# Mutations in a minibinder against a Rheinheimera DUF3168 protein

The target was a DUF3168 domain-containing protein from Rheinheimera.

Target sequence: MSDAAPIEFTIRDYLLAQPEIQALVVDRITPVYPDEDAEFPYIIYQASKPKRQRDLDGEKSDIGDFVMTFKLVAENFVQLKLLVKEVTTALEDCTDANDHYAFINIDVEEVDQEGDPEQLWVSSDLVSEITFKYMS

Starting binder sequence: NPKEEVALKLLERMVDVVLDLIDENGDEFFRIFFNFEDDDNIEEEIIEEFVKFALKIIKKFGDPDSKELKEKFKDLLEKLIKRI

Here is the predicted structure of the unmutated complex.
């Protein structure tokens, strides 16, 4: 049985398709770690395993949930806040679908802000709770 | 020109972000985050950062000879200066 690509790649590709996000990060959305010598700003992400909801009969439904965490890293606070605004807007507006998944709802919360004065960067974490439907 | 529309949108959003930060935090926040000295002119530094960003966006996505981009840049700069 061939599995579809991991569902988080659908979200990554959706974000990369947004012109406003492309303008800021180009293609710098990578899992776990940035590419070596990545320019600011960039986005890294991690995703939990999806879990299917069960109905009252105990059967697995075609609705799934997972959490996708983004770390947005920028060279200054204004750039960071602009990136946070663009990514949050794109995620909350997402109604994308492909042959395998249709996104129902994405709730986004900005949770942490930090900086490294020695390395001169700032970052925020966005925690996204994603509800989707399996299409086939 | 679709790239020019993205550039105009991002320039406007950057000014909105800066104005929101000023409204929420006041001048002290910029001194801390941008490492300004107490006797520095914070208004000038904010303007310099906007100009740096705008030039980068125009160079990447715009036509530097575009009248629409030049007019929008001037309007946004005036909006920022007037608020500061």
């Amino acid at each position: 049985m061939s599995d579809a690509a991991p569902i988080e790649f659908t979200i990554r590709d959706y974000l990369l398709a947004q012109p406003e996000i492309q303008a800021l990060v180009v293609d710098r959305i990578t899992p776990v770690y940035p590419d070596e010598d990545a320019e600011f700003p960039y986005i890294i992400y991690q995703a939990s395993k999806p879990k299917r909801q069960r109905d009252l009969d105990g059967e697995k439904s075609d609705i799934g949930d997972f959490v996708m965490t983004f770390k947005l890293v920028a060279e200054n606070f204004v750039q960071l806040k602009l990136l946070v605004k663009e990514v949050t807007t794109a995620l909350e507006d997402c109604t994308d679908a492909n042959d395998h998944y249709a996104f129902i709802n994405i709730d986004v919360e900005e949770v942490d802000q930090e900086g490294d004065p020695e390395q001169l960067w700032v970052s925020s974490d966005l925690v996204s709770e994603i509800t989707f439907k399996y299409m086939s | 020109n679709p790239k020019e529309e993205v550039a105009l949108k991002l320039l406007e959003r950057m000014v909105d972000v800066v104005l929101d930060l000023i409204d929420e935090n006041g001048d002290e926040f910029f001194r801390i985050f941008f490492n300004f000295e107490d006797d520095d002119n914070i208004e000038e530094e904010i303007i310099e950062e906007f100009v740096k960003f705008a030039l980068k966006i125009i160079k990447k996505f715009g036509d530097p000879d575009s009248k629409e981009l030049k007019e929008k840049f001037k309007d946004l700069l005036e909006k920022l200066i007037k608020r500061i």

All structures and binding outcomes were computed, and none was measured.

## Positions along the binder's helices

The first mutant changed L to E at position 10, in binder helix 1. It was predicted to bind worse than the template, meaning the best design so far, which here was the starting binder. Neither sequence had a reliably modelled placement on the target, so no contact explained the result. The mutation exchanged a nonpolar side chain for an acid, which is generally costly to bury. L10 was retained.

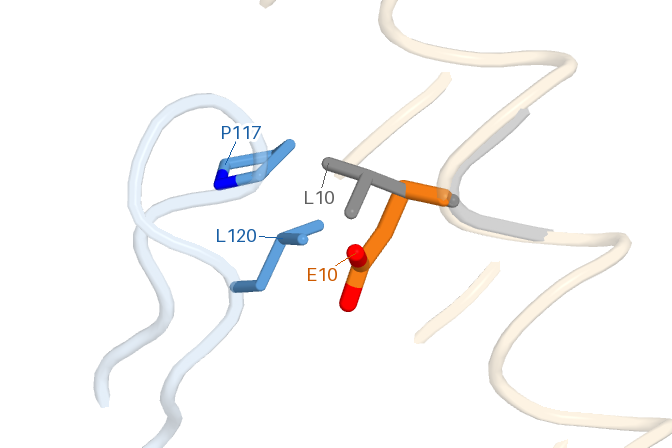
L to E at binder position 10 near target P117 and L120, with the old binder laid onto the new pose, the old side chain gray, the new one orange and target residues blue. Dashes in these pictures mark polar contacts in a single prediction; the text goes by what most predictions agree on, which may be fewer bonds.

With F to Y at position 29, in helix 2, the binder's predicted hold on the target was about the same. Tyrosine kept the aromatic ring and added a hydroxyl group. The binding mode remained uncertain, and the mutation was not carried forward.

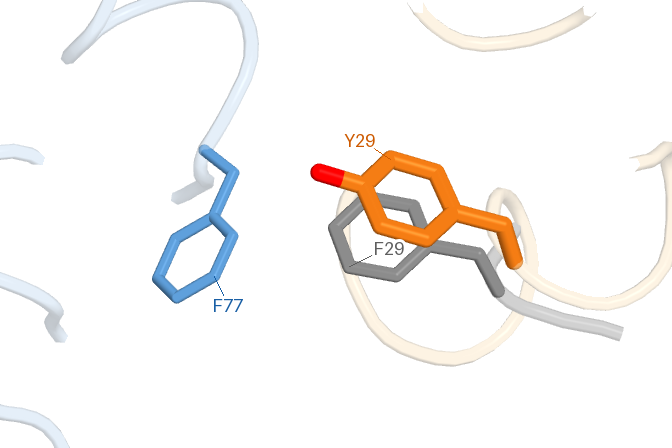
F to Y at binder position 29 near target F77, with the old binder laid onto the new pose.

There was reason to expect that R to F at position 13, in helix 1, made binding weaker. A flexible, positively charged side chain gave way to a rigid nonpolar ring. With neither complex well defined, the loss could not be traced to a target residue. R13 stayed.

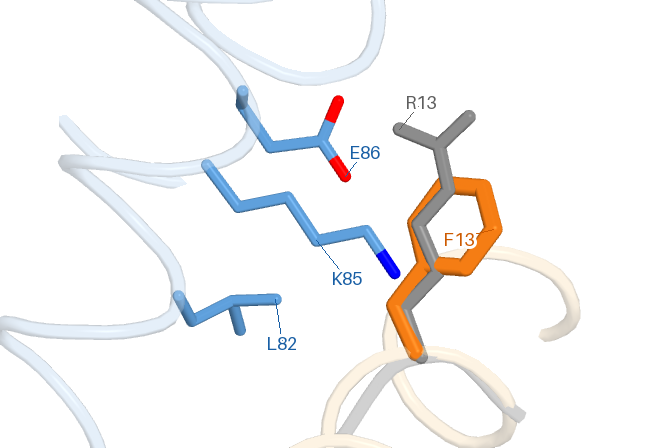
R to F at binder position 13, with target L82, K85 and E86.

The next mutant combined V to A at position 6 and L to K at position 21, both in helix 1, with E to D at position 49 in helix 3. Its predicted binding was weakened relative to the template. The mutations trimmed one nonpolar side chain, replaced another with a charge and shortened an acid. No dependable pose emerged to distinguish their effects, and none was kept.

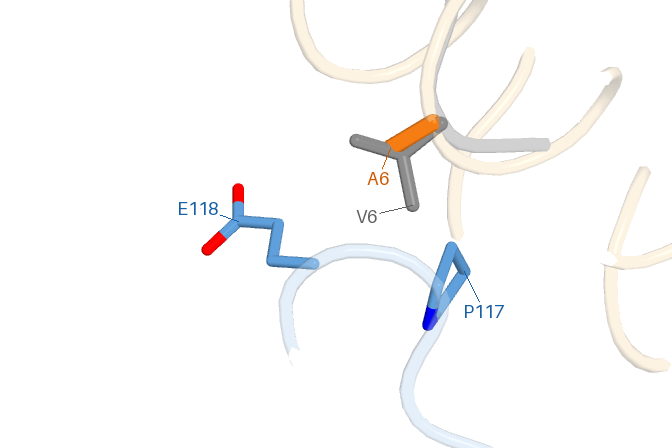
V to A at binder position 6 near target P117 and E118, with the old binder laid onto the new pose.

For V to M at position 17, in helix 1, predicted binding moved downward. Methionine is nonpolar like valine, but longer and more flexible. The complex was too uncertain to show whether that difference in shape was responsible. V17 was retained.

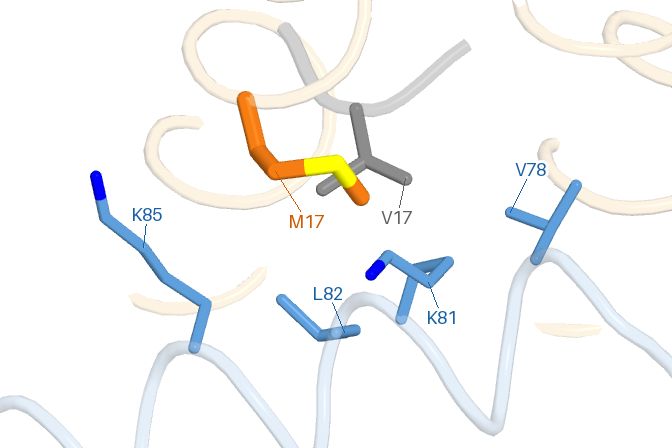
V to M at binder position 17, with target V78, K81, L82 and K85.

Once L to V at position 10, M to W at position 14 and D to W at position 16 were introduced, the binder was predicted to be neither tighter nor weaker. The added tryptophans put considerable aromatic surface on helix 1, but this did not produce a well-defined complex. The template was unchanged.

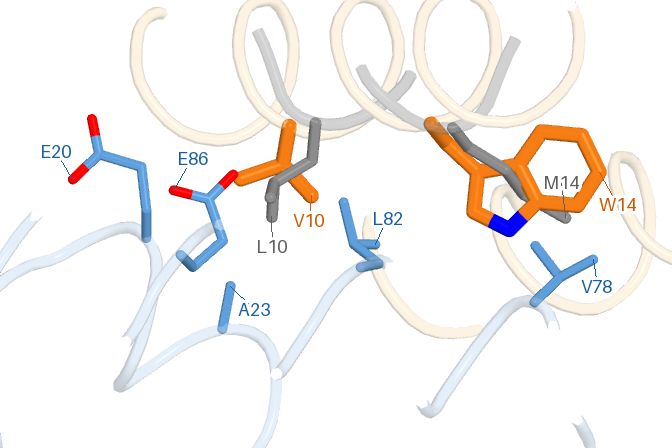
L to V at binder position 10 and M to W at position 14, with target E20, A23, V78, L82 and E86.

Relative to the template, F to M at position 34, in helix 2, left predicted binding about the same. The side chain lost its ring but remained hydrophobic. Because the placement was unresolved in both cases, this said little about what the position would tolerate within a formed interface. F34 stayed.

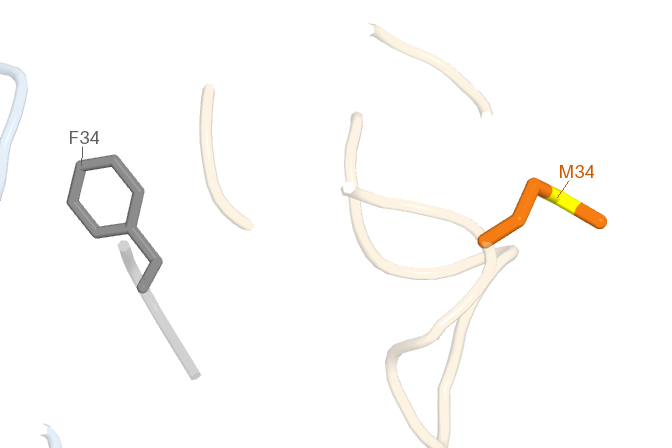
F to M at binder position 34, with the old binder laid onto the new pose and no target residue close enough to be drawn.

In the mutant with R to Q at position 13, L to F at position 21 and F to L at position 33, the predicted hold on the target was weaker. Helix 1 lost a positive charge and gained a ring, while helix 2 lost a ring. There were again no trustworthy contacts to explain the outcome, and the set was discarded.

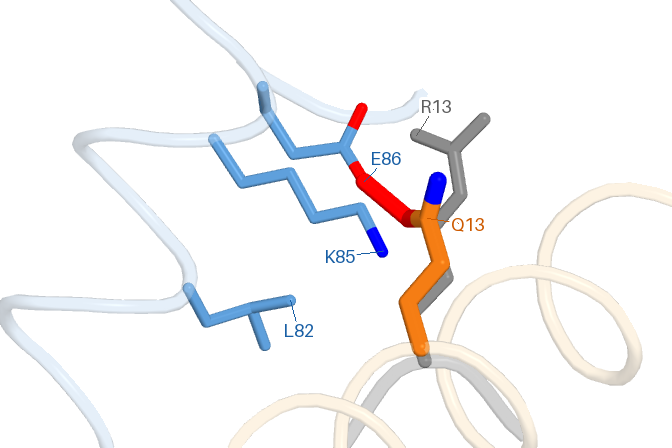
R to Q at binder position 13, with target L82, K85 and E86.

## Position 49 in helix 3 and position 29 in helix 2

There was reason to expect that E to Q at position 49 made binding much stronger. The template had no settled position on the target, whereas this mutant adopted a defined pose. Binder Q49 lay against target N76 and V78. It formed hydrogen bonds with N76, including through backbone, and with the backbone of target F77.

Glutamine is nearly the same size as glutamate, but it is neutral and its amide can both donate and accept hydrogen bonds. It plausibly suited this site because it could lie against the target backbone without burying a negative charge close to the acidic target residue E75. This mutant became the template.

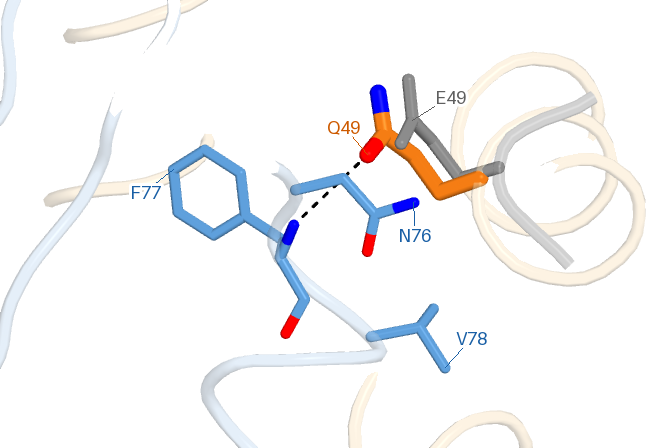
E to Q at binder position 49, with target N76, F77 and V78 and the old binder laid onto the new pose.

For F to K at position 29, the prediction was binding greatly weakened relative to the new template. Binder F29 had rested against target F77, Q113 and E114, whereas K29 made no persistent contact, even with the acidic E114 available as a partner. The site therefore appeared to favor a broad ring over a complementary charge.

The effects spread beyond the mutated position. Binder L10 left target L24, binder F33 left target D116, and the salt bridge from binder D27 to target K81 was lost. New contacts from binder L21 to target F77 and V78, and from Q49 to the V78 backbone, did not compensate. F29 was retained.

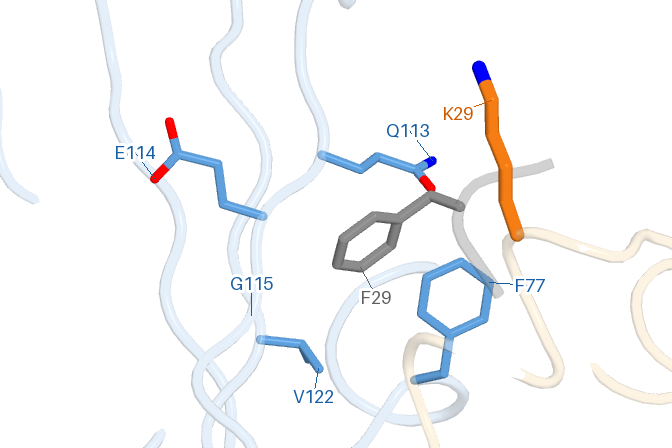
F to K at binder position 29, with target F77, Q113, E114, G115 and V122.

## Helix 1 and the target surface around E20

The next mutant carried V to T at position 6 and A to L at position 7, in helix 1, with I to Y at position 32 in helix 2. Predicted binding moved upward. Binder T6 sat against target P19 and E20, as V6 had. L7 grazed target A23, where A7 had made no lasting contact, and position 32 had no stable target partner before or after.

The clearer changes were in helix 3. Binder K56 gained a hydrogen bond to the backbone of target F40 and a contact with E75, and binder K60 gained a salt bridge to target E39. Binder F61 lost its contact with A23. A small adjustment of the pose may have brought the lysines to these acidic loops, but no single mutation could be credited. All three were carried into the template.

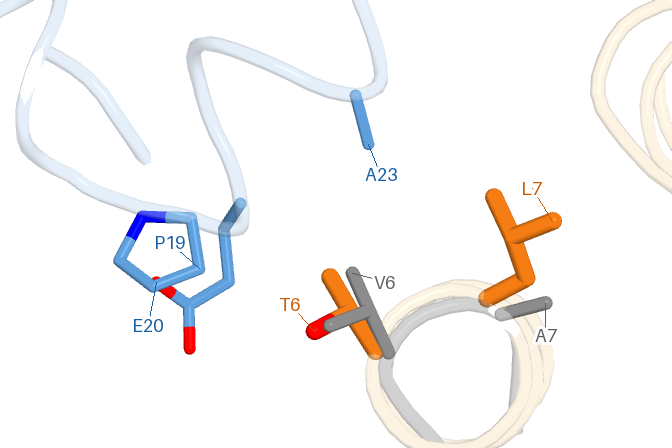
V to T at binder position 6 and A to L at position 7, with target P19, E20 and A23.

Once R to S at position 13 was introduced, the binder was predicted to be neither tighter nor weaker. R13 had formed salt bridges with target E20 and E86, while the short S13 only brushed L82, K85 and E86. Binder K56 also lost its F40 hydrogen bond and its packing against E75, and binder P2 gained a contact with target A23.

The contacts did not explain why these losses were tolerated. Exposed salt bridges often contribute little net energy because they compete with water, which may have applied here. The template kept R13.

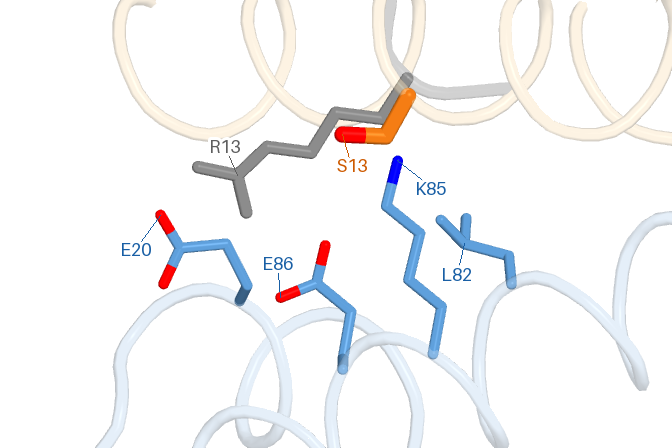
R to S at binder position 13, with target E20, L82, K85 and E86.

## The surfaces around target F77, K81 and L82

Relative to the template, the mutant combining F to Y at position 29, F to S at position 33 and K to D at position 52 was predicted to bind worse. Binder F33 had covered target F77, G115, D116, P117 and V122, but S33 made only a glancing contact with G115. Y29 kept just a light touch on Q113 from the site F29 had occupied. In helix 3, K52 had been marginally in contact with target N76, and D52 had no regular partner.

Elsewhere, binder L10 left target L24, and the salt bridges from binder R13 to target E20 and from binder D27 to target K81 disappeared. Binder L21 gained contacts with target F77 and V78, and Q49 bonded to the V78 backbone. Reduced aromatic coverage of F77 was a plausible cause of the decline, although the mutations were not separated. None was kept.

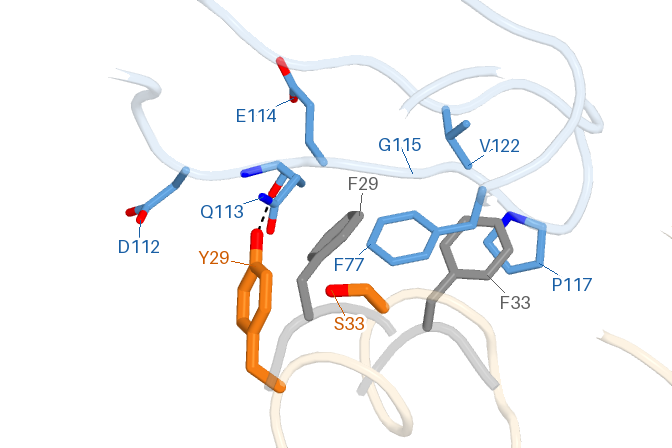
F to S at binder position 33 and F to Y at position 29, with target F77, Q113, E114, G115, P117 and V122.

In the mutant with L to S at position 10, R to H at position 13 and F to Q at position 30, the predicted hold on the target was far weaker, and a defined pose was no longer obtained. In the template, binder L10 had nestled among target E20, L24, L82 and E86, R13 had paired with E20 and E86, and F30 had leaned on F77.

Since serine had been tolerated at position 13, the loss of arginine alone seemed an unlikely explanation. Making positions 10 and 30 polar removed hydrophobic contact from two separate patches and may have mattered more, although an effect of histidine could not be excluded. The template was retained.

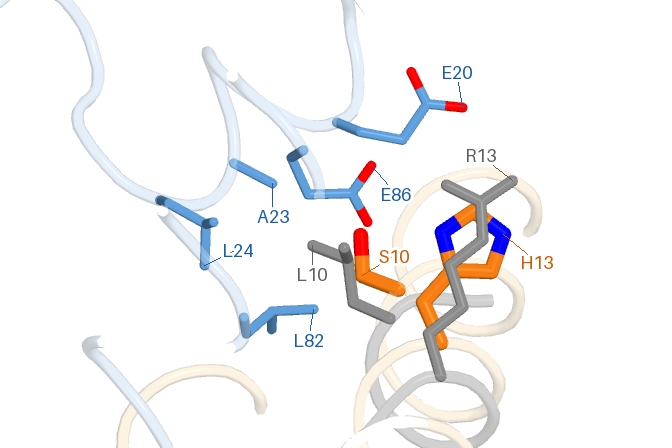
R to H at binder position 13 and L to S at position 10, with target E20, A23, L24, L82 and E86.

There was reason to expect that L to V at position 21, D to G at position 27 and F to W at position 33 together made binding much weaker. Binder L21 had lain against target K81, which the shorter V21 scarcely reached. Glycine at position 27, in the loop between helices 1 and 2, removed the salt bridge to the same lysine. W33 kept target G115, D116, P117 and V122 and added W121, but no longer touched F77.

Binder F34 also left F77, L10 left target L24, and R13 lost its salt bridge to target E20, while binder K9 gained packing against E20. The larger ring may have displaced helix 2 from F77, but its effect could not be separated from the losses at K81. The set was discarded.

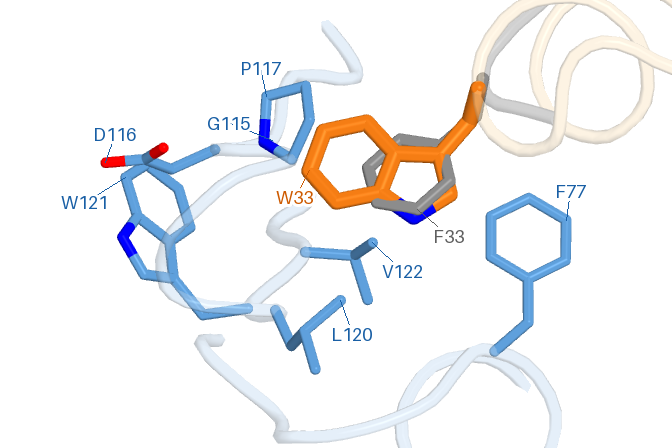
F to W at binder position 33, with target F77, G115, D116, P117, W121 and V122.

For K to R at position 9, F to E at position 33 and Q to N at position 49, the prediction was binding greatly weakened relative to the template. Binder R9 preserved the salt bridge that K9 had made with target E20. E33 gave up the patch that F33 had covered and only skimmed target Q113. An acid was probably ill suited to a largely nonpolar site bordered by target E114 and D116. N49 touched target N76 and V78 but lacked the hydrogen bonds of Q49, perhaps because its amide had a shorter reach.

Binder F34 gained a contact with target V122, and binder F36 and I46 reached F77. However, F29 left F77, L10 left L82 and the D27 salt bridge to K81 was lost. Either position 33 or position 49 could have driven the decline, and none of the mutations was kept.

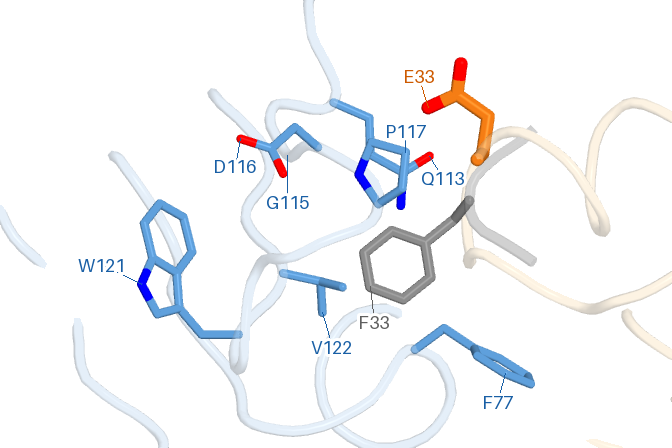
F to E at binder position 33, with target F77, Q113, G115, D116, P117, W121 and V122.

## The complete interface

The best design carried E to Q at position 49, V to T at position 6, A to L at position 7 and I to Y at position 32. It was predicted to bind far better than the starting binder, with a confidently modelled interface.

Final binder sequence: NPKEETLLKLLERMVDVVLDLIDENGDEFFRYFFNFEDDDNIEEEIIEQFVKFALKIIKKFGDPDSKELKEKFKDLLEKLIKRI

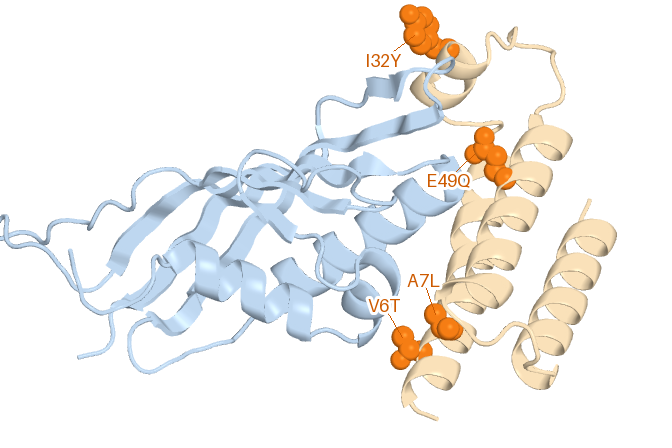
The whole final complex, with the target pale blue, the binder pale orange and the side chains that differ from the start shown as orange spheres.

The predictions favored glutamine at binder position 49, where a neutral amide could hydrogen bond with target N76 and the F77 backbone. They also favored phenylalanines at positions 29, 30, 33 and 34 around target F77, with F33 extending over G115 to P117 and V122. The evidence was most direct for positions 49 and 29, where single mutations had large effects.

A second, nonpolar contact surface placed binder L10, M14, V17 and V18 against the target helices bearing L24, V78 and L82, with F53 and F61 contributing from helix 3. Binder L21 and D27 engaged target K81 through packing and a salt bridge, respectively. Basic residues bordered the interface, with binder K9 at target E20, K56 at E75 and K60 at E39, while the salt bridges of R13 appeared dispensable.

The predictions argued against an acid at position 49 and lysine at position 29. With less certainty, because these mutations were mostly tested in combination, they also disfavored polar residues at positions 10 and 30, a small, acidic or larger side chain at position 33, a shorter amide at position 49, and removal of the contacts with target K81.